# Fitting a Minibinder to a Helical Surface of Mixed Polarity

A protein surface that mixes hydrocarbon with charged and polar groups poses a chemical problem: covering the hydrocarbon is favorable, but stripping water from its polar neighbors has a cost. Here a 66-residue minibinder lays its strands across such a site on an IstB-like ATP-binding protein domain-containing protein from Bacteroidales.

Target sequence: MDVELLKSQLLHRKITIGRFRLPYSYEQTKDMLLAAYQAEVEYRCRHFTTCEEFESQREQIARFLTGNSEKFGLFFSGMCGNGKTTWLKAIRTLINSLNLRHPQTNSSYSVSLWNARELAYRCKDEYQEWARIARLPILAIDDFGTDPKEIISFGNCLTPMIDLITKRYEEQLFTLFTTNLTFSQIKEKYEERIADRLIEMVVPIRFGNGSYRS

Starting binder: MVRARRYEKALIIRYGRWRIFYVASAHFFFVLHRDRRGRPSPLALSPDRRFVKRLIREGERIAARQ

In silico complex, binder last:
Amino acid sequence: MDVELLKSQLLHRKITIGRFRLPYSYEQTKDMLLAAYQAEVEYRCRHFTTCEEFESQREQIARFLTGNSEKFGLFFSGMCGNGKTTWLKAIRTLINSLNLRHPQTNSSYSVSLWNARELAYRCKDEYQEWARIARLPILAIDDFGTDPKEIISFGNCLTPMIDLITKRYEEQLFTLFTTNLTFSQIKEKYEERIADRLIEMVVPIRFGNGSYRS
Amino acid sequence: MVRARRYEKALIIRYGRWRIFYVASAHFFFVLHRDRRGRPSPLALSPDRRFVKRLIREGERIAARQ
């Protein structure tokens, strides 16, 4: 066994086994992401124009999906613009179209997309379904931060998104988020260690006051 | 009638309510379908792969004339 390989494995072992990666080059993935994003825009009969912000986002996403990052999620954040959700749906379209196989289960990888508030209430209303979703190999959570931190059910205080993020952090499951909150606002709303876990889990992809979606 | 245009690295093909996005560099395509209200049509046939490939070939021919 190569000593440098063993050393690399020991230094990164907590984060690396089973990382989702596209079996395409970086350049191929950039092309596929553009096509998927354009498809989402055209499906909704909206105009699409590329800009520097969009290109930077596409490059970061392609690098994440094809590279060796220690991160295992994407975190789309910013105060305005609907491009965050469009990217989430475009990535879903791309991955779901590829029919890639999970190496352990031999089932197809797919992205399940959930609104954060709706998912949180599932913990109260349909706990078994919430628990199943929380363990999915790839989960997309739209509008994270619109959910209630706590939900009271029969006298018990549930913390659905805290528990979900904790489980996905511990199991290092590929998770995508969109949010209008900063990490500082997440720290205020949720526990500080949840914000710290998110920072450790995800590559942040930021949206400014751009208007390319429009 | 098949319509096609190229945008960046993708060939975008329209046939009826089908929209096909073909990325030649990755040998990859995906298909969207719109019903009259912009939703999947319950009467729409799922495109088989051979049919889609024929539409891609025709779309490439059309785009080459532009």
């Amino acid at each position: 066994m190569d000593v440098e390989l063993l050393k690399s494995q020991l230094l990164h072992r907590k984060i690396t086994i089973g990382r989702f990666r596209l079996p395409y080059s970086y350049e191929q993935t950039k092309d596929m992401l553009l096509a998927a994003y354009q498809a989402e825009v055209e499906y909704r009969c909206r105009h699409f124009t590329t800009c520097e912000e969009f290109e930077s986002q596409r490059e970061q996403i392609a690098r994440f999906l094809t590279g060796n990052s220690e991160k295992f999620g994407l975190f789309f954040s910013g105060m305005c613009g609907n491009g965050k959700t469009t990217w989430l749906k475009a990535i879903r379209t791309l991955i779901n179209s590829l029919n890639l196989r999970h190496p352990q289960t031999n089932s197809s990888y797919s992205v399940s997309l959930w609104n954060a508030r709706e998912l949180a209430y599932r913990c109260k209303d349909e706990y078994q379904e919430w628990a199943r979703i929380a363990r999915l190999p790839i989960l997309a959570i739209d509008d994270f931060g619109t959910d209630p931190k706590e939900i009271i059910s029969f006298g018990n205080c549930l913390t659905p998104m805290i528990d979900l993020i904790t489980k996905r952090y511990e199991e290092q499951l590929f998770t995508l988020f969109t949010t209008n909150l900063t990490f500082s606002q997440i720290k205020e709303k949720y526990e500080e260690r949840i914000a710290d876990r998110l920072i450790e889990m995800v590559v942040p992809i930021r949206f400014g006051n751009g208007s390319y979606r429009s | 009638m098949v319509r096609a245009r190229r945008y960046e690295k993708a060939l975008i093909i329209r046939y009826g309510r089908w929209r096909i996005f073909y990325v030649a560099s990755a040998h990859f395509f995906f298909v969207l379908h719109r019903d009259r209200r912009g939703r999947p049509s319950p009467l729409a046939l799922s495109p088989d792969r051979r049919f889609v490939k024929r539409l891609i070939r025709e779309g490439e021919r059309i785009a080459a004339r532009q």

All structures are computed models, and all binding outcomes are predictions drawn from them rather than measurements. Each step modifies the parent sequence, meaning the best design so far, and is compared with it.

## Step 1: Leucine 32 to valine

With leucine 32 changed to valine, the binder is predicted to bind less readily. On the binder's fourth strand, Leu32 rests against target Ala39, whereas valine makes no lasting contact, probably because it is shorter. New salt bridges elsewhere do not compensate, and leucine stays.

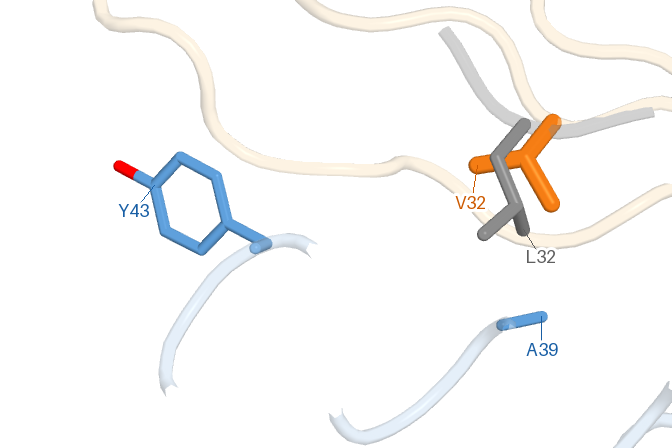
Leucine 32 to valine, with the old side chain gray, the new one orange, and target Ala39 and Tyr43 blue. Throughout, dashed lines are the polar contacts of just the one model drawn; some don't hold up in repeat predictions, and the text doesn't count them.

## Step 2: Valine 23 to leucine

The valine 23 to leucine variant has a lower estimated affinity than the parent sequence. Either side chain reaches target Asp31 and Met32 from the third strand, but with leucine, binder Ser25 loses its hydrogen bond to Asp31 and binder Ala26 leaves Met32. The added bulk may displace this loop. Valine is retained.

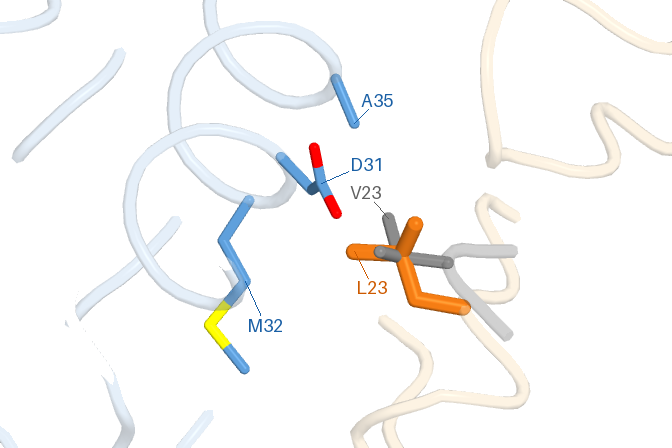
Valine 23 to leucine, beside target Asp31, Met32 and Ala35.

## Step 3: Phenylalanine 21 to tryptophan

Changing phenylalanine 21 to tryptophan gives what is predicted to be a better binder. This third-strand residue keeps its contacts with target Gln38 and Ala39 and adds Glu42. The broader indole ring plausibly covers more of the helix, outweighing contacts lost elsewhere. Trp21 enters the parent sequence.

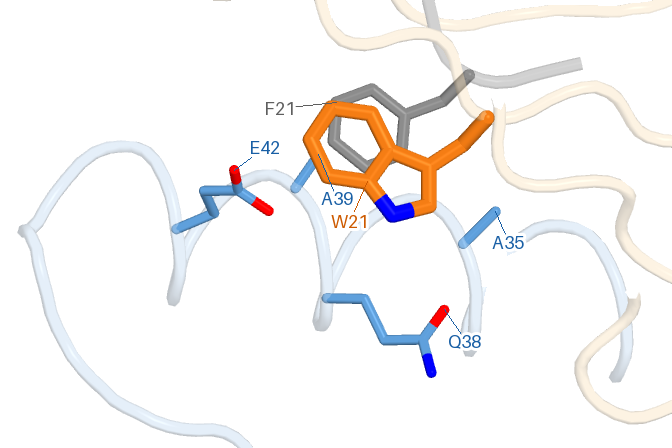
Phenylalanine 21 to tryptophan, with target Ala35, Gln38, Ala39 and Glu42.

## Step 4: Alanine 10 to valine and proline 42 to phenylalanine

Together, alanine 10 to valine and proline 42 to phenylalanine seem to enhance modeled affinity. On the second strand, Val10 meets target Leu34 and Ala35, where alanine has no stable partner. On the fifth, proline only grazes target Tyr43, while Phe42 lies against Ala39, Tyr43 and Thr93, and neighboring binder Leu43 gives up contacts.

Both substitutions may bury more nonpolar surface, but their contributions cannot be separated. Both are carried forward.

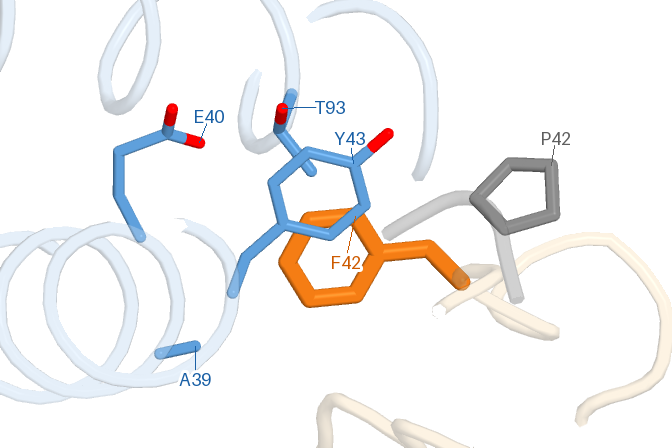
Proline 42 to phenylalanine, with target Ala39, Glu40, Tyr43 and Thr93.

## Step 5: Phenylalanine 30 to valine

The phenylalanine 30 to valine substitution greatly reduces predicted affinity. From the fourth strand, Phe30 spans target Ala35, Ala36, Ala39, Thr93 and Leu94, of which valine reaches only Ala35. The small alanines probably leave a hollow that a ring can fill and valine cannot. Phe30 stays.

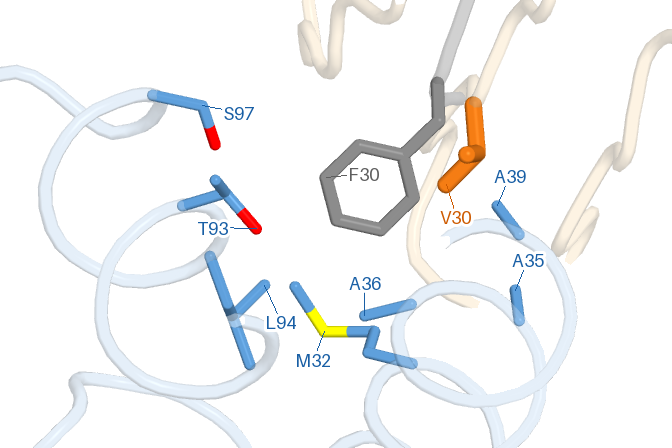
Phenylalanine 30 to valine, amid target Met32, Ala35, Ala36, Ala39, Thr93, Leu94 and Ser97.

## Step 6: Phenylalanine 28 to threonine and phenylalanine 30 to tryptophan

Much weaker binding is computed for phenylalanine 28 to threonine combined with phenylalanine 30 to tryptophan. In the parent sequence, Phe28 shares the fourth strand with Phe30 and covers target Met32, Leu94 and Leu98. The variant cannot be placed reliably, so lost packing at one position and crowding at the other remain conjectures. Neither substitution is kept.

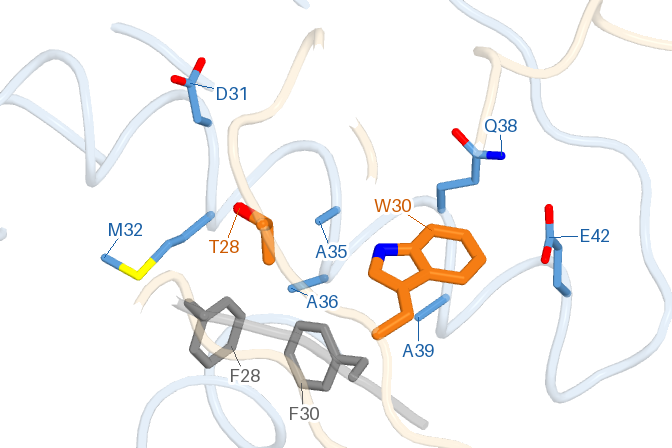
Phenylalanine 28 to threonine and phenylalanine 30 to tryptophan, with target Asp31, Met32, Ala35, Ala36, Gln38, Ala39 and Glu42.

## Step 7: Phenylalanine 28 to tyrosine

With phenylalanine 28 changed to tyrosine, the binder is expected to bind far less readily. Tyrosine adds a hydroxyl to a ring that contacts target Met32, Leu94 and Leu98, but the modeled complex is too uncertain for contacts to explain the result. The parent sequence stands.

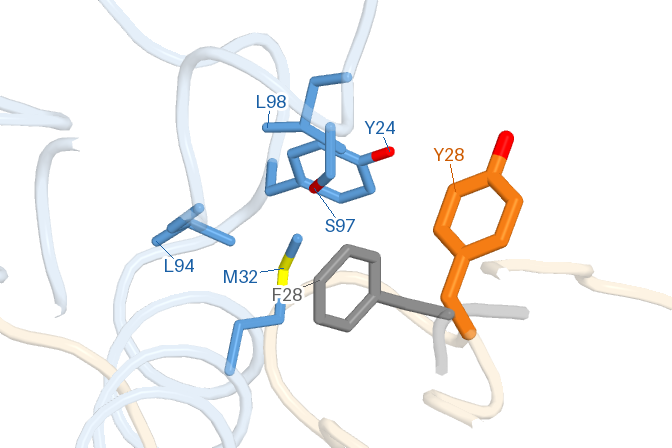
Phenylalanine 28 to tyrosine, superimposed on the earlier design's pose, with target Tyr24, Met32, Leu94, Ser97 and Leu98.

## Step 8: Arginine 34 to isoleucine

The estimated affinity of the arginine 34 to isoleucine variant is close to that of the parent sequence. Arg34, on the fourth strand, hydrogen-bonds to the backbone of target Glu42 and Tyr43, while isoleucine has no persistent contact. Those bonds may be worth little because water competes for them. The substitution is not adopted.

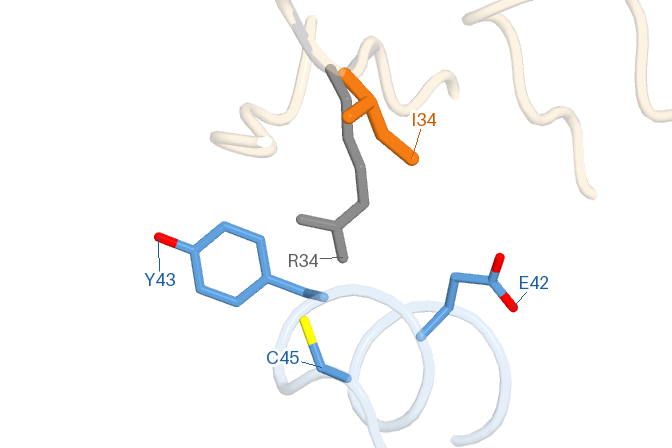
Arginine 34 to isoleucine, near target Glu42, Tyr43 and Cys45.

## Step 9: Phenylalanine 29 to valine

Changing phenylalanine 29 to valine probably makes a better binder, according to the prediction. Neither residue steadily touches the target, so the contacts offer no explanation. Because side chains alternate sides along a strand, valine might act through the binder's own fold, behind Phe28 and Phe30. Val29 joins the parent sequence.

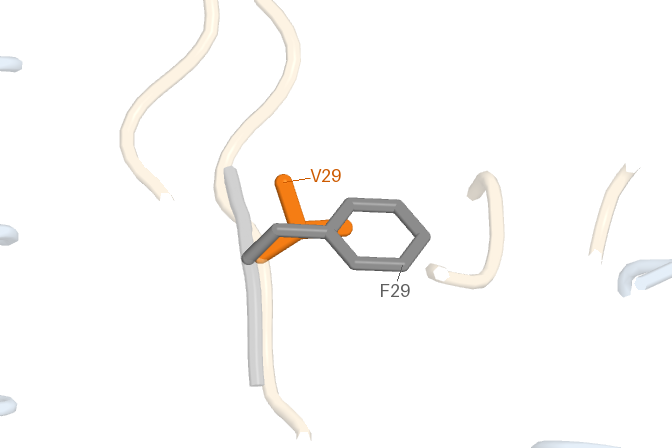
Phenylalanine 29 to valine, with the old binder superimposed on the new pose and no target residue close enough to draw.

## Step 10: Glutamate 8 to tryptophan and tryptophan 21 to histidine

Pairing glutamate 8 to tryptophan with tryptophan 21 to histidine seems to diminish computed affinity sharply. In a binder loop, Trp8 still touches target Leu34 but gives up glutamate's salt bridge to Arg58, along with a possible repulsion from Glu55. Binder His21 retains target Gln38 and Ala39 but misses Glu42. Either substitution could be responsible, and both are discarded.

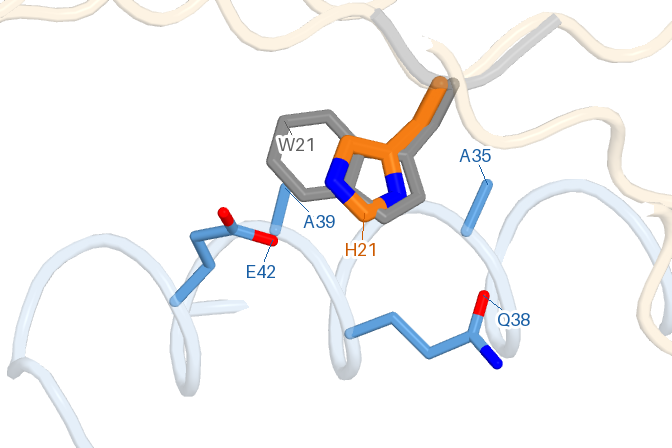
Tryptophan 21 to histidine, with target Ala35, Gln38, Ala39 and Glu42.

## Step 11: Phenylalanine 28 to tyrosine, alongside Val29

In the current parent sequence, the phenylalanine 28 to tyrosine substitution is about neutral for predicted affinity. Tyr28 keeps target Met32 and Leu98, loses Leu94, and hydrogen-bonds to Ser97, which may repay the cost of taking its hydroxyl out of water.

Only binder position 29 differs from step 7, so the contrast may reflect sequence context or the uncertainty of that earlier model. Phe28 remains.

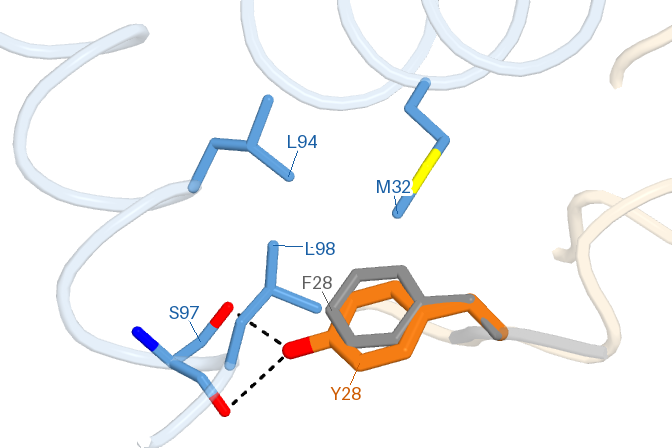
Phenylalanine 28 to tyrosine, with target Met32, Leu94, Ser97 and Leu98.

## Step 12: Valine 23 to lysine and leucine 32 to lysine

With valine 23 and leucine 32 both changed to lysine, the binder is predicted to bind much less readily. In the parent sequence, Val23 meets target Asp31 and Met32, and Leu32 now lies against target Glu42 and Tyr43. Burying charge at either place could be costly, but the variant yields no dependable complex to examine. Both lysines are rejected.

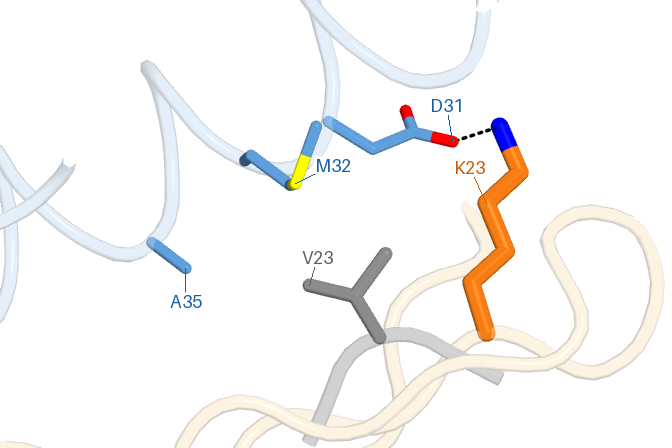
Valine 23 to lysine, beside target Asp31, Met32 and Ala35.

## Step 13: Lysine 9 to isoleucine and arginine 34 to glycine

The variant combining lysine 9 to isoleucine with arginine 34 to glycine has a far lower estimated affinity. It replaces a loop residue touching target Asp31 and removes the arginine that bonds to the target backbone. Its placement is unresolved. Since step 8 suggests those bonds are dispensable, the cause may be the change at position 9, glycine's flexibility within a strand, or both. Neither is kept.

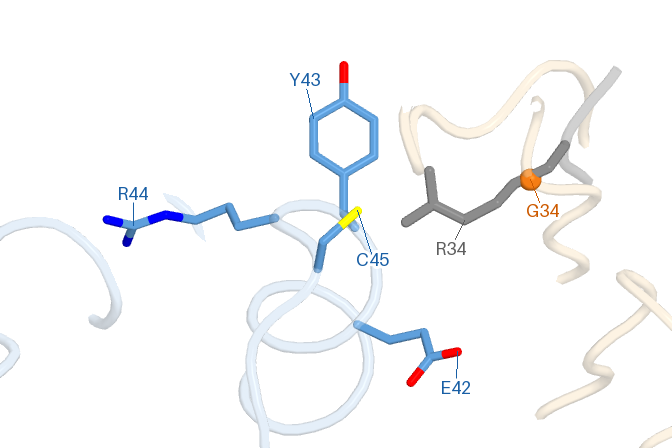
Arginine 34 to glycine, superimposed on the earlier design's pose, with target Glu42, Tyr43, Arg44 and Cys45.

## Step 14: Isoleucine 12 to serine

Isoleucine 12 to serine is modeled as a roughly neutral change. Ile12, on the second strand, only brushes target Gln38, and serine makes no sustained contact, so there is presumably little to lose. The parent sequence is unchanged.

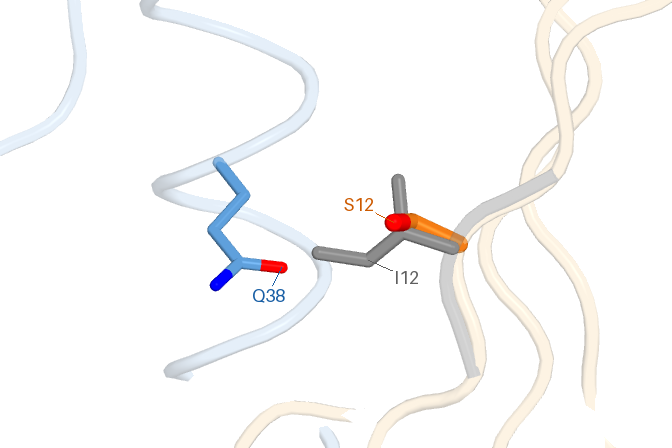
Isoleucine 12 to serine, near target Gln38.

## Step 15: Valine 23 to arginine

Valine 23 to arginine appears to diminish predicted affinity severely. Arginine forms salt bridges with target Glu27 and Asp31 but loses valine's contact with Met32. The binder also shifts, separating its Tyr7 from target Phe48 and its Glu8 from target Leu34. Charge pairing apparently cannot make up for a poor fit, and valine stays.

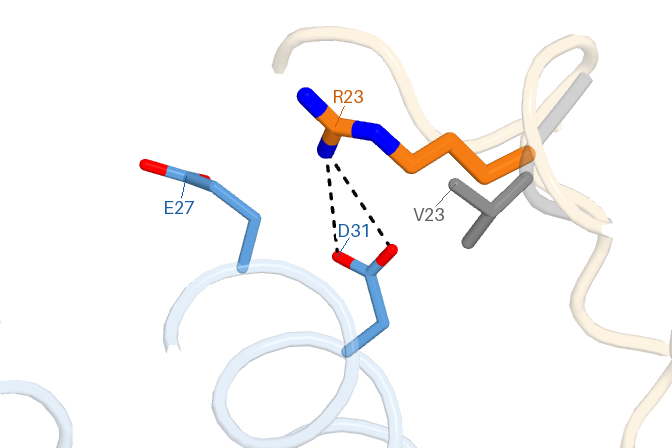
Valine 23 to arginine, with the old binder superimposed on the new pose beside target Glu27 and Asp31.

## Step 16: Arginine 34 to asparagine

Essentially unaltered binding is computed for arginine 34 to asparagine. The shorter side chain loses the hydrogen bonds to the backbone of target Glu42 and Tyr43, which again seem to contribute little. Arg34 is retained.

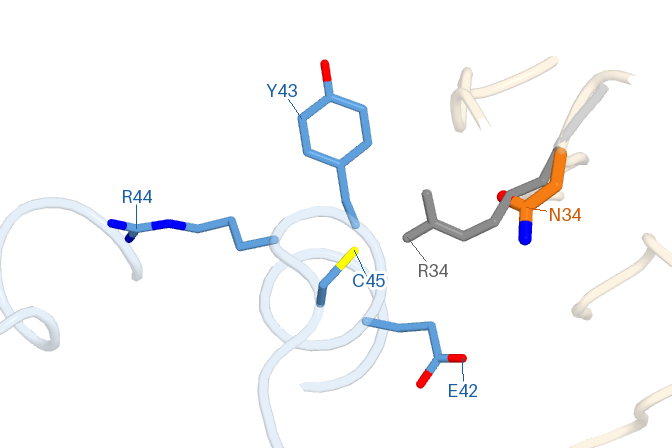
Arginine 34 to asparagine, near target Glu42, Tyr43, Arg44 and Cys45.

## The resulting design

The best design is that of step 9, which carries Val10, Trp21, Val29 and Phe42. It is predicted to bind far better than the start, with a confidently modeled interface.

Final binder: MVRARRYEKVLIIRYGRWRIWYVASAHFVFVLHRDRRGRPSFLALSPDRRFVKRLIREGERIAARQ

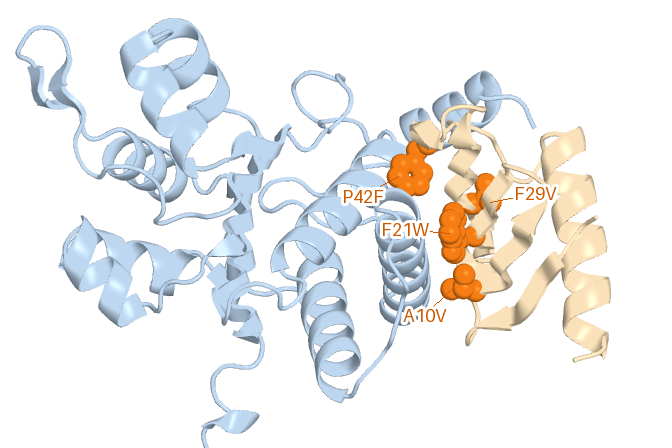
The final complex, with the target pale blue, the binder pale orange, and side chains that differ from the start as orange spheres.

## What this target asks of a binder

The predictions favor aromatic side chains laid across the target's helices. Binder Phe30 covers the alanine-rich patch, Phe28 meets target Met32, Leu94 and Leu98, and Trp21 extends from target Gln38 to Glu42. Binder Val10 and Phe42 are favored as a pair. Position 23 does best with compact valine, position 32 prefers leucine to valine, and valine helps at position 29 without direct contact.

The models tolerate serine at binder position 12 and isoleucine or asparagine at 34, but accept tyrosine at 28 in only one background. They disfavor shrinking Phe30 and placing larger or charged residues at 23, even where a salt bridge can form.